# Tuning a minibinder against a Blattabacterium hydrolase

The target, an alpha/beta fold family hydrolase from Blattabacterium: MILHSRIYGSGSPILVFHGLFGNGDNWISFARKFENNYQIHLLDMRNHGKSFISEKMNYDIISKDILEYVYYYGLNHPILLGHSMGGRAVMKFSIKYPTIPKKIIIVDISPKAYIDSNQKKLIHILKKVDFNIIHTRKDLDLFLKKWISDLKIRSFFSKCTQKQKNGKLCFHFSLLNIEKNYDFLIRQEIKNGLYYGSTLFLRGEYSNYILDKDHNNIRKLFPKSKIWTVRKSDHWIHIDNPIDFYEKINVFLNET

The starting binder, 63 residues long: MDFDNLTEEEAKKLFKKLRKKYPERFKGYSFKKFKEDIKQMFEIFKKYGKEKNPIEALYDFLS

In silico complex, binder last:
Amino acid sequence: MILHSRIYGSGSPILVFHGLFGNGDNWISFARKFENNYQIHLLDMRNHGKSFISEKMNYDIISKDILEYVYYYGLNHPILLGHSMGGRAVMKFSIKYPTIPKKIIIVDISPKAYIDSNQKKLIHILKKVDFNIIHTRKDLDLFLKKWISDLKIRSFFSKCTQKQKNGKLCFHFSLLNIEKNYDFLIRQEIKNGLYYGSTLFLRGEYSNYILDKDHNNIRKLFPKSKIWTVRKSDHWIHIDNPIDFYEKINVFLNET
Amino acid sequence: MDFDNLTEEEAKKLFKKLRKKYPERFKGYSFKKFKEDIKQMFEIFKKYGKEKNPIEALYDFLS
């Protein structure tokens, strides 16, 4: 089955892969910024947004989803950009099919295993949401405030909701299937192979997802990688400092 | 189109043509890996592809 997408602009293709719990709409501002010079594809990963639901979710299967998408849309040598989970998908795909991506951009994630992730605790909190009681995004924010003090995280999850035809609110993702596959998505290292193409890793200045000690392992898998810091940002660097994020992306895209 | 009919000689000739045309793209990419990858690509071509010979289909996709 083909992943759902929204396409902005024309020209050289850039495929954008959102993070865990997200969808392509998280990246609309990026698409609007770059659509004059690029054809931007905002994809929904499996179990997210308008893409299909599946009990199976790992980066080998996601790599096949990407390969099918690239072929189905007739894309030649696309640029790939991924945030967090989407970044790991881009890394795995590019190692597996190194002749296909023109260049890749990895947003605030490394190949390492993330054993002690707060995302497991977040899944537990999200399972407490009862949409028979929570009818609006405001209701959801008030409920999540009991467990999540960070307004940016709560605002993100408010945007991860939609109204069903019966008027009931729901998440844009399959929480059950994400939970079942959590260990494959977060707790496994990407450890073998090479991608020799042009590669940018962007880290948030305040983020702990890419540490100095991670640089050698990144360079072993991605010998042409550059690691740049987006100022005044944490894990969601494209939201925290979009100006510095877009400037650094633009510099990298214009490199020959 | 029957993607099962691609011979090893045809695959090697195509691989050498692509590597010559796109040397940076194929850096560190062996013929052994090429043979493995085209099997998966052919499964996708059979599912979504139009009628093409296998060499033309691979060249169009990998160019």

The binder's second and third helices meet a helical face of the target around L67, E68 and Y71. A binder loop lies over the target's P98 and T99 and reaches toward Y196 and K224.

All structures and binding outcomes here are computed, not measured. Each mutant is built on the baseline, the best design so far, and compared with it.

## 1. If the R25K, M41I mutant were made, would it lose grip on the target?

No, its predicted grip is about the same, so the baseline stays. In the loop, R25 hydrogen-bonds to target H77, whereas lysine bonds to the backbone of target P98 and P101. In helix 2, I41 sits closer to target L67 and Y97 than methionine does, without an overall gain.

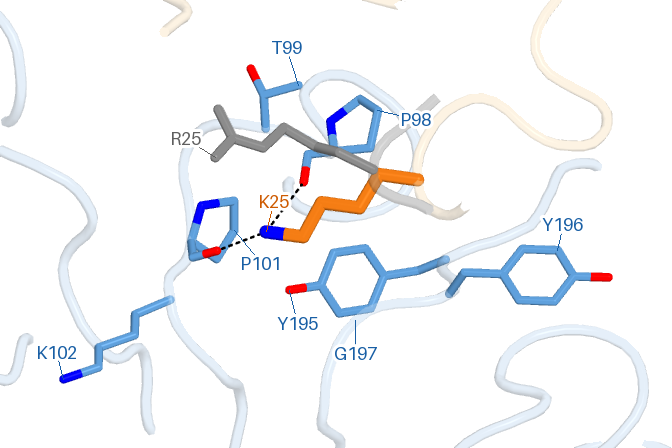
R25K near target P98 and P101, with the old side chain gray, the new one orange and target residues blue. The close-ups each come from a single predicted structure, whose polar contacts are dashed; only those that persist from model to model count as bonds in the text.

## 2. Do R25H and I44K compromise recognition of the target?

Yes, predicted recognition is badly compromised, and both are dropped. The mutant has no reliable pose, leaving only the old contacts as clues. Histidine may be too short to replace R25 at target H77 and T99, while lysine puts a charge where helix 2's I44 rests against target L67 and Y71.

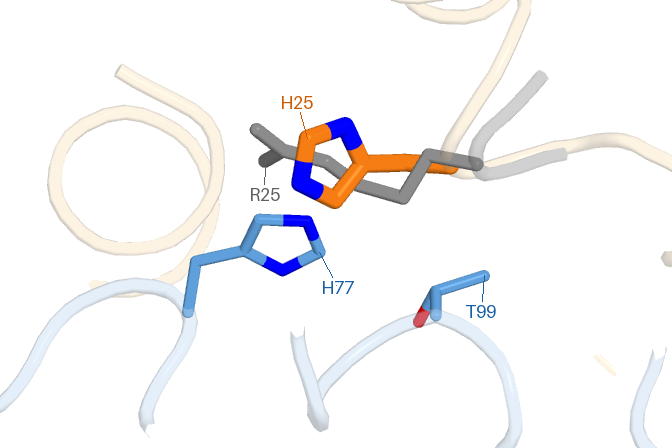
R25H laid onto the baseline pose, beside target H77 and T99.

## 3. With Y48L and F61W, is binding tightened or loosened?

Seemingly neither, by prediction, and the baseline stands. At the end of helix 2, leucine loses tyrosine's hydrogen bonds to target M1 and E68 but still touches I2, Y71 and Y72. In helix 3, tryptophan gives up F61's contacts with target L67, V70, Y71 and I100. New contacts from binder M41 and K50 may compensate.

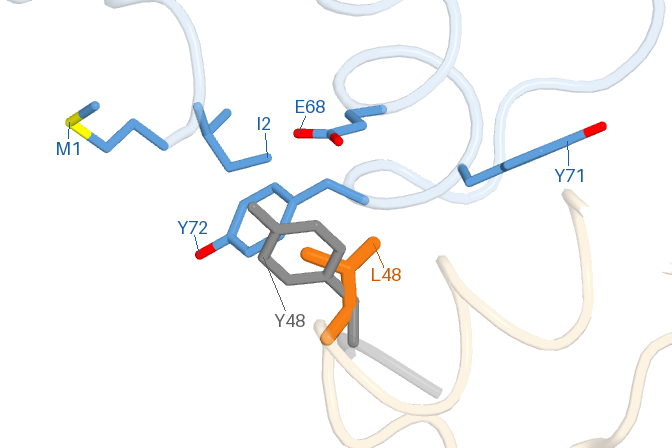
Y48L among target M1, I2, E68, Y71 and Y72.

## 4. Are E24Q and Q40R worth making?

Probably not; binding is predicted to fall steeply, and neither is kept. No dependable pose emerges. Neutralizing loop residue E24 removes the charge that pairs with target K224. Arginine replaces a helix 2 glutamine that hydrogen-bonds to target Y97, and may be unwelcome near the target's lysines.

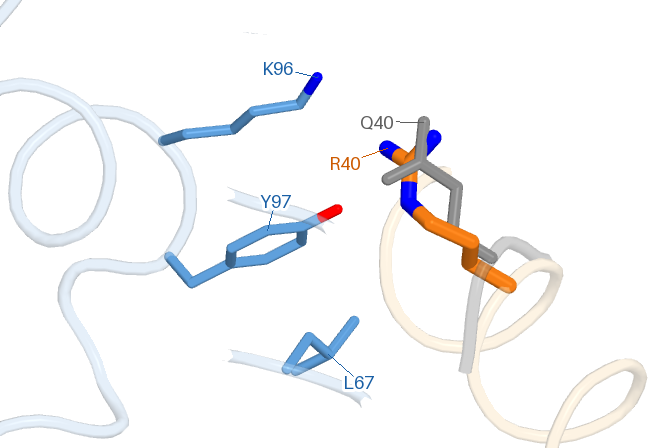
Q40R laid onto the baseline pose, near target L67, K96 and Y97.

## 5. Would a D37Q, M41E mutant lose its hold?

Yes, its predicted hold loosens, so the baseline remains. Both changes lie in helix 2 and add hydrogen bonds, Q37 to target T99 and E41 to target Y71. But the pose shifts, and binder R25 and K33 lose their original bonds. Placing a carboxylate against the target's greasy L67 may cost more than the new bonds repay.

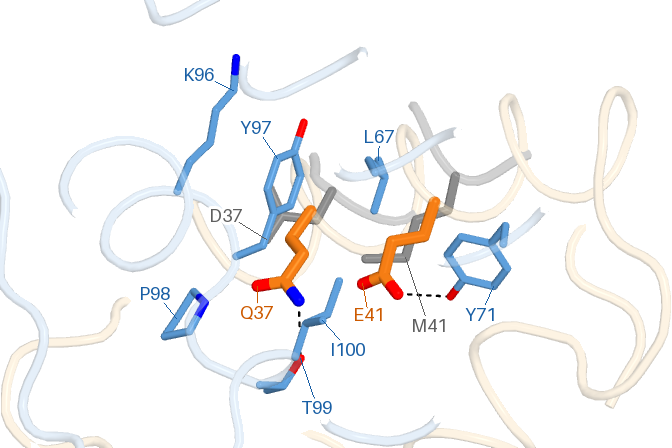
M41E and D37Q with target L67, Y71, Y97 and T99.

## 6. Do K33A and F61M impair recognition?

Yes, recognition is predicted to suffer, and both are discarded. Alanine loses the hydrogen bond from helix 2's K33 to the backbone of target K96. Methionine keeps F61's contacts with target L67, V70 and Y71 but loses N76 and I100. Either loss could matter, although F61W gives up more without a net penalty.

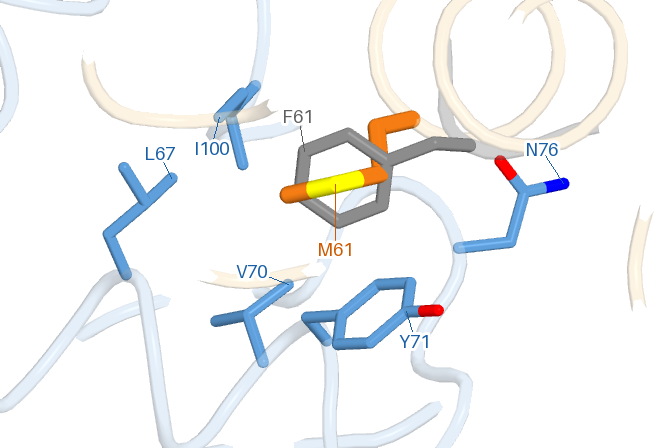
F61M near target L67, V70, Y71, N76 and I100.

## 7. Do R25Q and K33P tighten binding or loosen it?

They loosen it greatly, going by the prediction, and the baseline holds. Glutamine touches target P98 but lacks arginine's charge and makes no hydrogen bond there. Proline loses the bond to target K96 and, having no backbone NH, may also disturb helix 2.

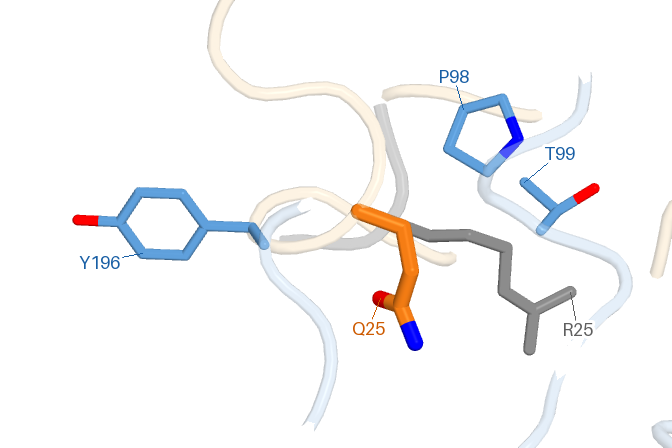
R25Q beside target P98, T99 and Y196.

## 8. Is it worth trying Y29F with D37A?

Probably, yes. A gain in binding is predicted, and this mutant becomes the baseline. Without its hydroxyl, the loop's ring at 29 moves from target P98 and T99 to K96 and P98. Alanine keeps D37's contact with target Y97, while binder R25 trades target H77 for the backbone of P98. Shedding polar groups may let these surfaces fit more comfortably, though neither change is tested alone.

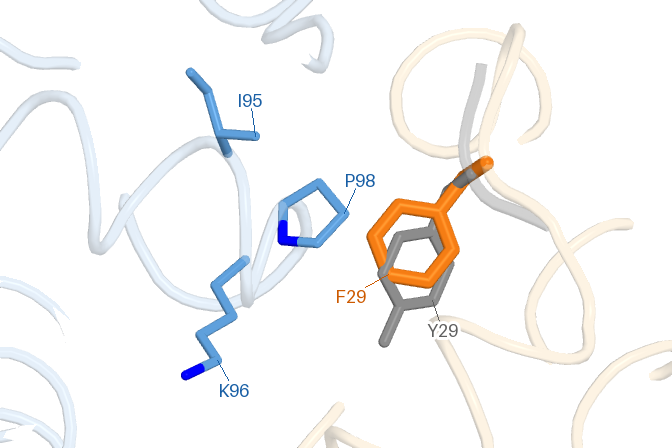
Y29F next to target I95, K96 and P98.

## 9. If Q40D and E51V were introduced, would the binder's grip slip?

No, its predicted grip tightens, making this the new baseline. Aspartate keeps glutamine's hydrogen bond to target Y97 and adds a salt bridge to target K64. In the loop after helix 2, valine loses E51's hydrogen bond to target Y71 and only grazes the ring. The new charge pair is the likelier explanation, but the changes arrive together.

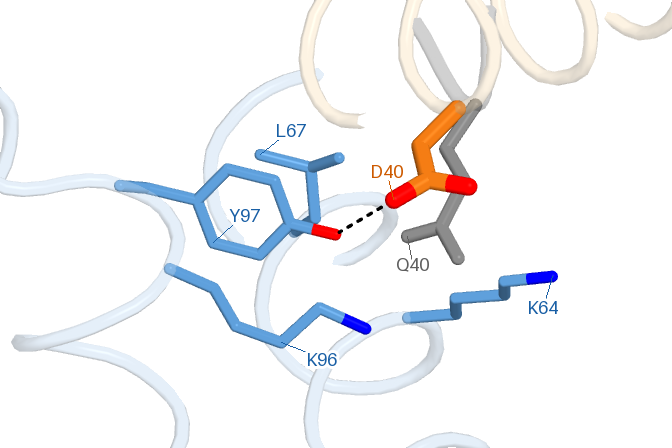
Q40D with target K64, L67, K96 and Y97.

## 10. Is recognition compromised by L18I and R25K?

No, predicted recognition is essentially unaffected, and the baseline stays. Position 18, in helix 1, goes from no lasting contact to brushing target T99. R25 now bonds to target Y195 and the backbone of P98, P101 and K102. Lysine keeps the P98 and P101 bonds, which appears to be enough.

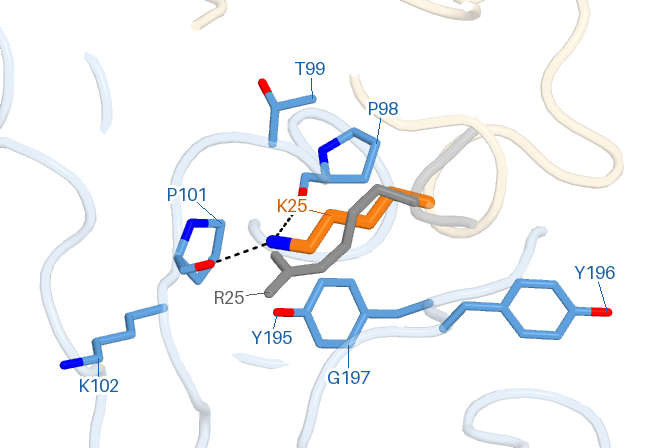
R25K near target P98, P101, K102 and Y195.

## 11. With K47F and L62Q, does binding tighten or loosen?

It loosens sharply in the prediction, so neither is carried forward. Phenylalanine forfeits the salt bridge between helix 2's K47 and target E68. In helix 3, glutamine loses L62's backbone hydrogen bond to target T99. Since either residue has the backbone to make that bond, leucine may help by holding the helix in position.

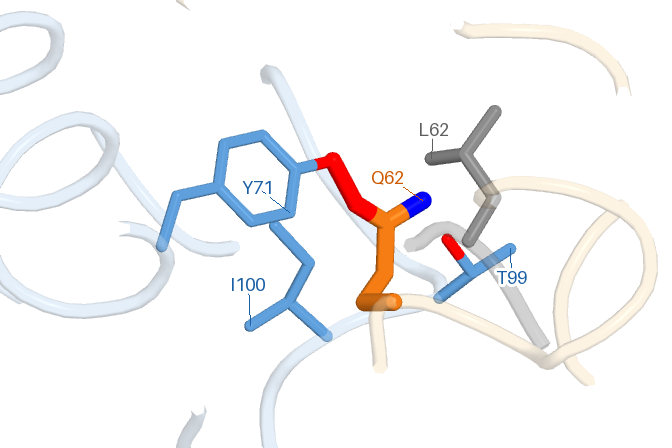
L62Q near target Y71, T99 and I100.

## 12. Would E24K and I44M be worthwhile?

Probably not; a large drop in binding is predicted, and the baseline is retained. K24 still touches target Y196, but a positive charge replaces the partner of target K224. Methionine meets the same target residues as I44, namely L67, E68 and Y71, yet the pose shifts. Both mutants lacking E24 fare badly, which suggests its salt bridge matters, though each carries another change.

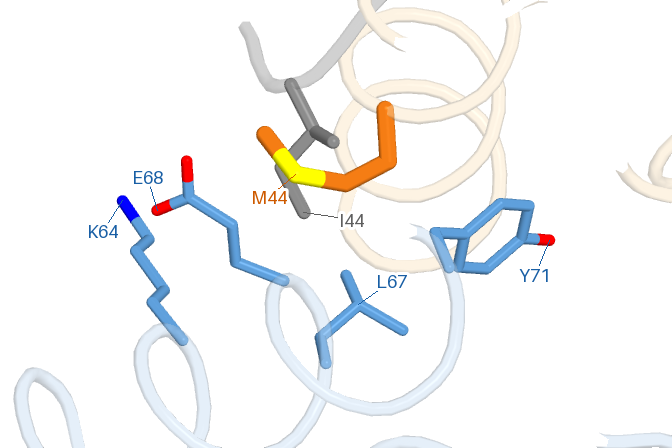
I44M against target L67, E68 and Y71.

## 13. Would the R25K, K33E mutant have a weaker grip?

No, its grip is expected to stay about level, and the baseline is unchanged. Lysine loses most of arginine's hydrogen bonds but still rests on target P98 and bonds to the backbone of P101. Position 33 has no lasting target contact before or after, which may be why reversing its charge is tolerated.

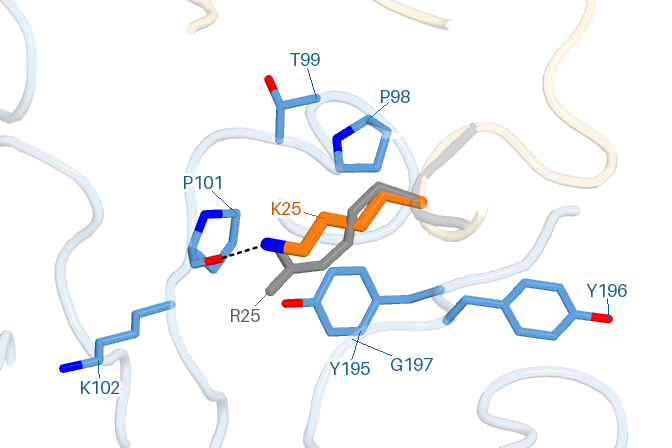
R25K beside target P98, P101 and Y195.

## 14. Do R25P and D40Q harm recognition?

Yes, predicted recognition is severely harmed, and both are set aside. Proline touches target P98 but cannot donate any of arginine's hydrogen bonds. Glutamine keeps the bond to target Y97 but gives up the salt bridge to K64. Both losses plausibly contribute.

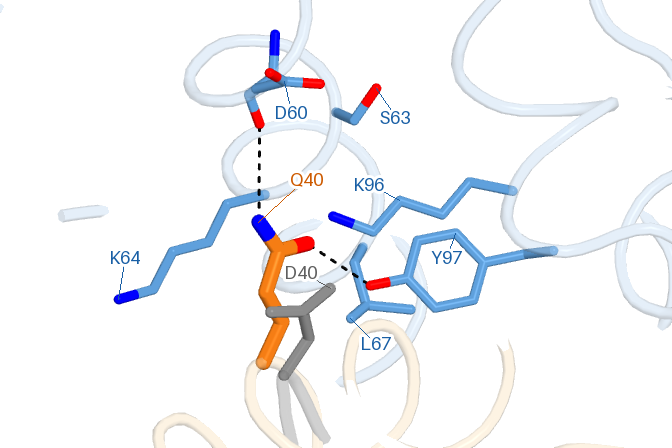
D40Q near target K64, L67 and Y97.

## 15. Is binding tighter or looser with D40R and L62I?

Much looser, by prediction, so the baseline stays. The binder adopts a different pose, with R40 pairing with target E68 instead of K64 and Y97. Isoleucine loses L62's backbone bond to target T99. Repulsion from K64 would fit both poor results with arginine at 40, though neither isolates it.

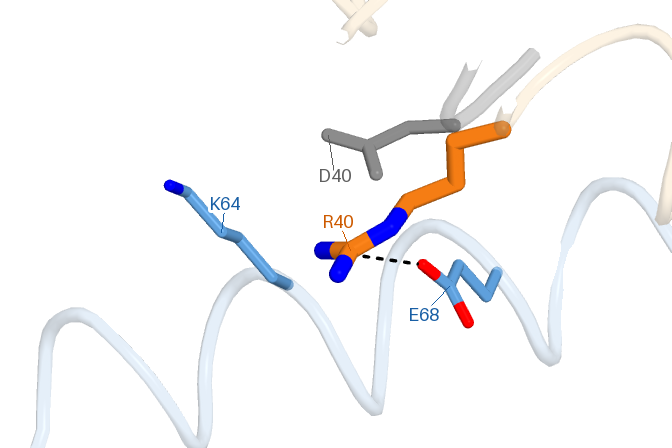
D40R with target K64 and E68.

## What does this target want from a binder?

The best design is mutant 9, which carries Y29F, D37A, Q40D and E51V. It has a confidently modelled interface and is predicted to bind far better than the start.

Its sequence: MDFDNLTEEEAKKLFKKLRKKYPERFKGFSFKKFKEAIKDMFEIFKKYGKVKNPIEALYDFLS

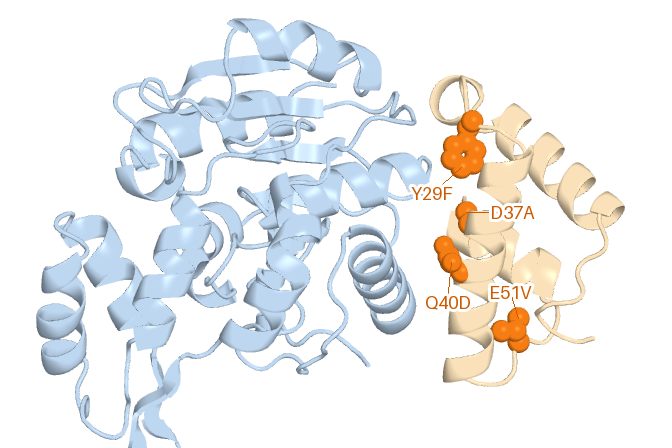
The final complex, with the target pale blue, the binder pale orange and the changed side chains as orange spheres.

The predictions favor a nonpolar core, with binder M41, I44, F45, Y48 and F61 covering the target surface around L67 and Y71. Around it they favor matched charges: binder D40 and E43 opposite target K64, K47 opposite E68, and E24 opposite K224.

In the binder's loop, position 25 does best with a long, positive hydrogen-bond donor, either arginine or lysine, reaching the target backbone near P98 and P101. Phenylalanine at 29 and alanine at 37 are favored together, and keeping leucine at 62 looks prudent.

Because every change is tested in a pair, the cautions are inferences. The predictions argue against charges at binder positions 41 and 44, arginine at 40, proline at 25 or 33, and giving up the charges at 24 or 47.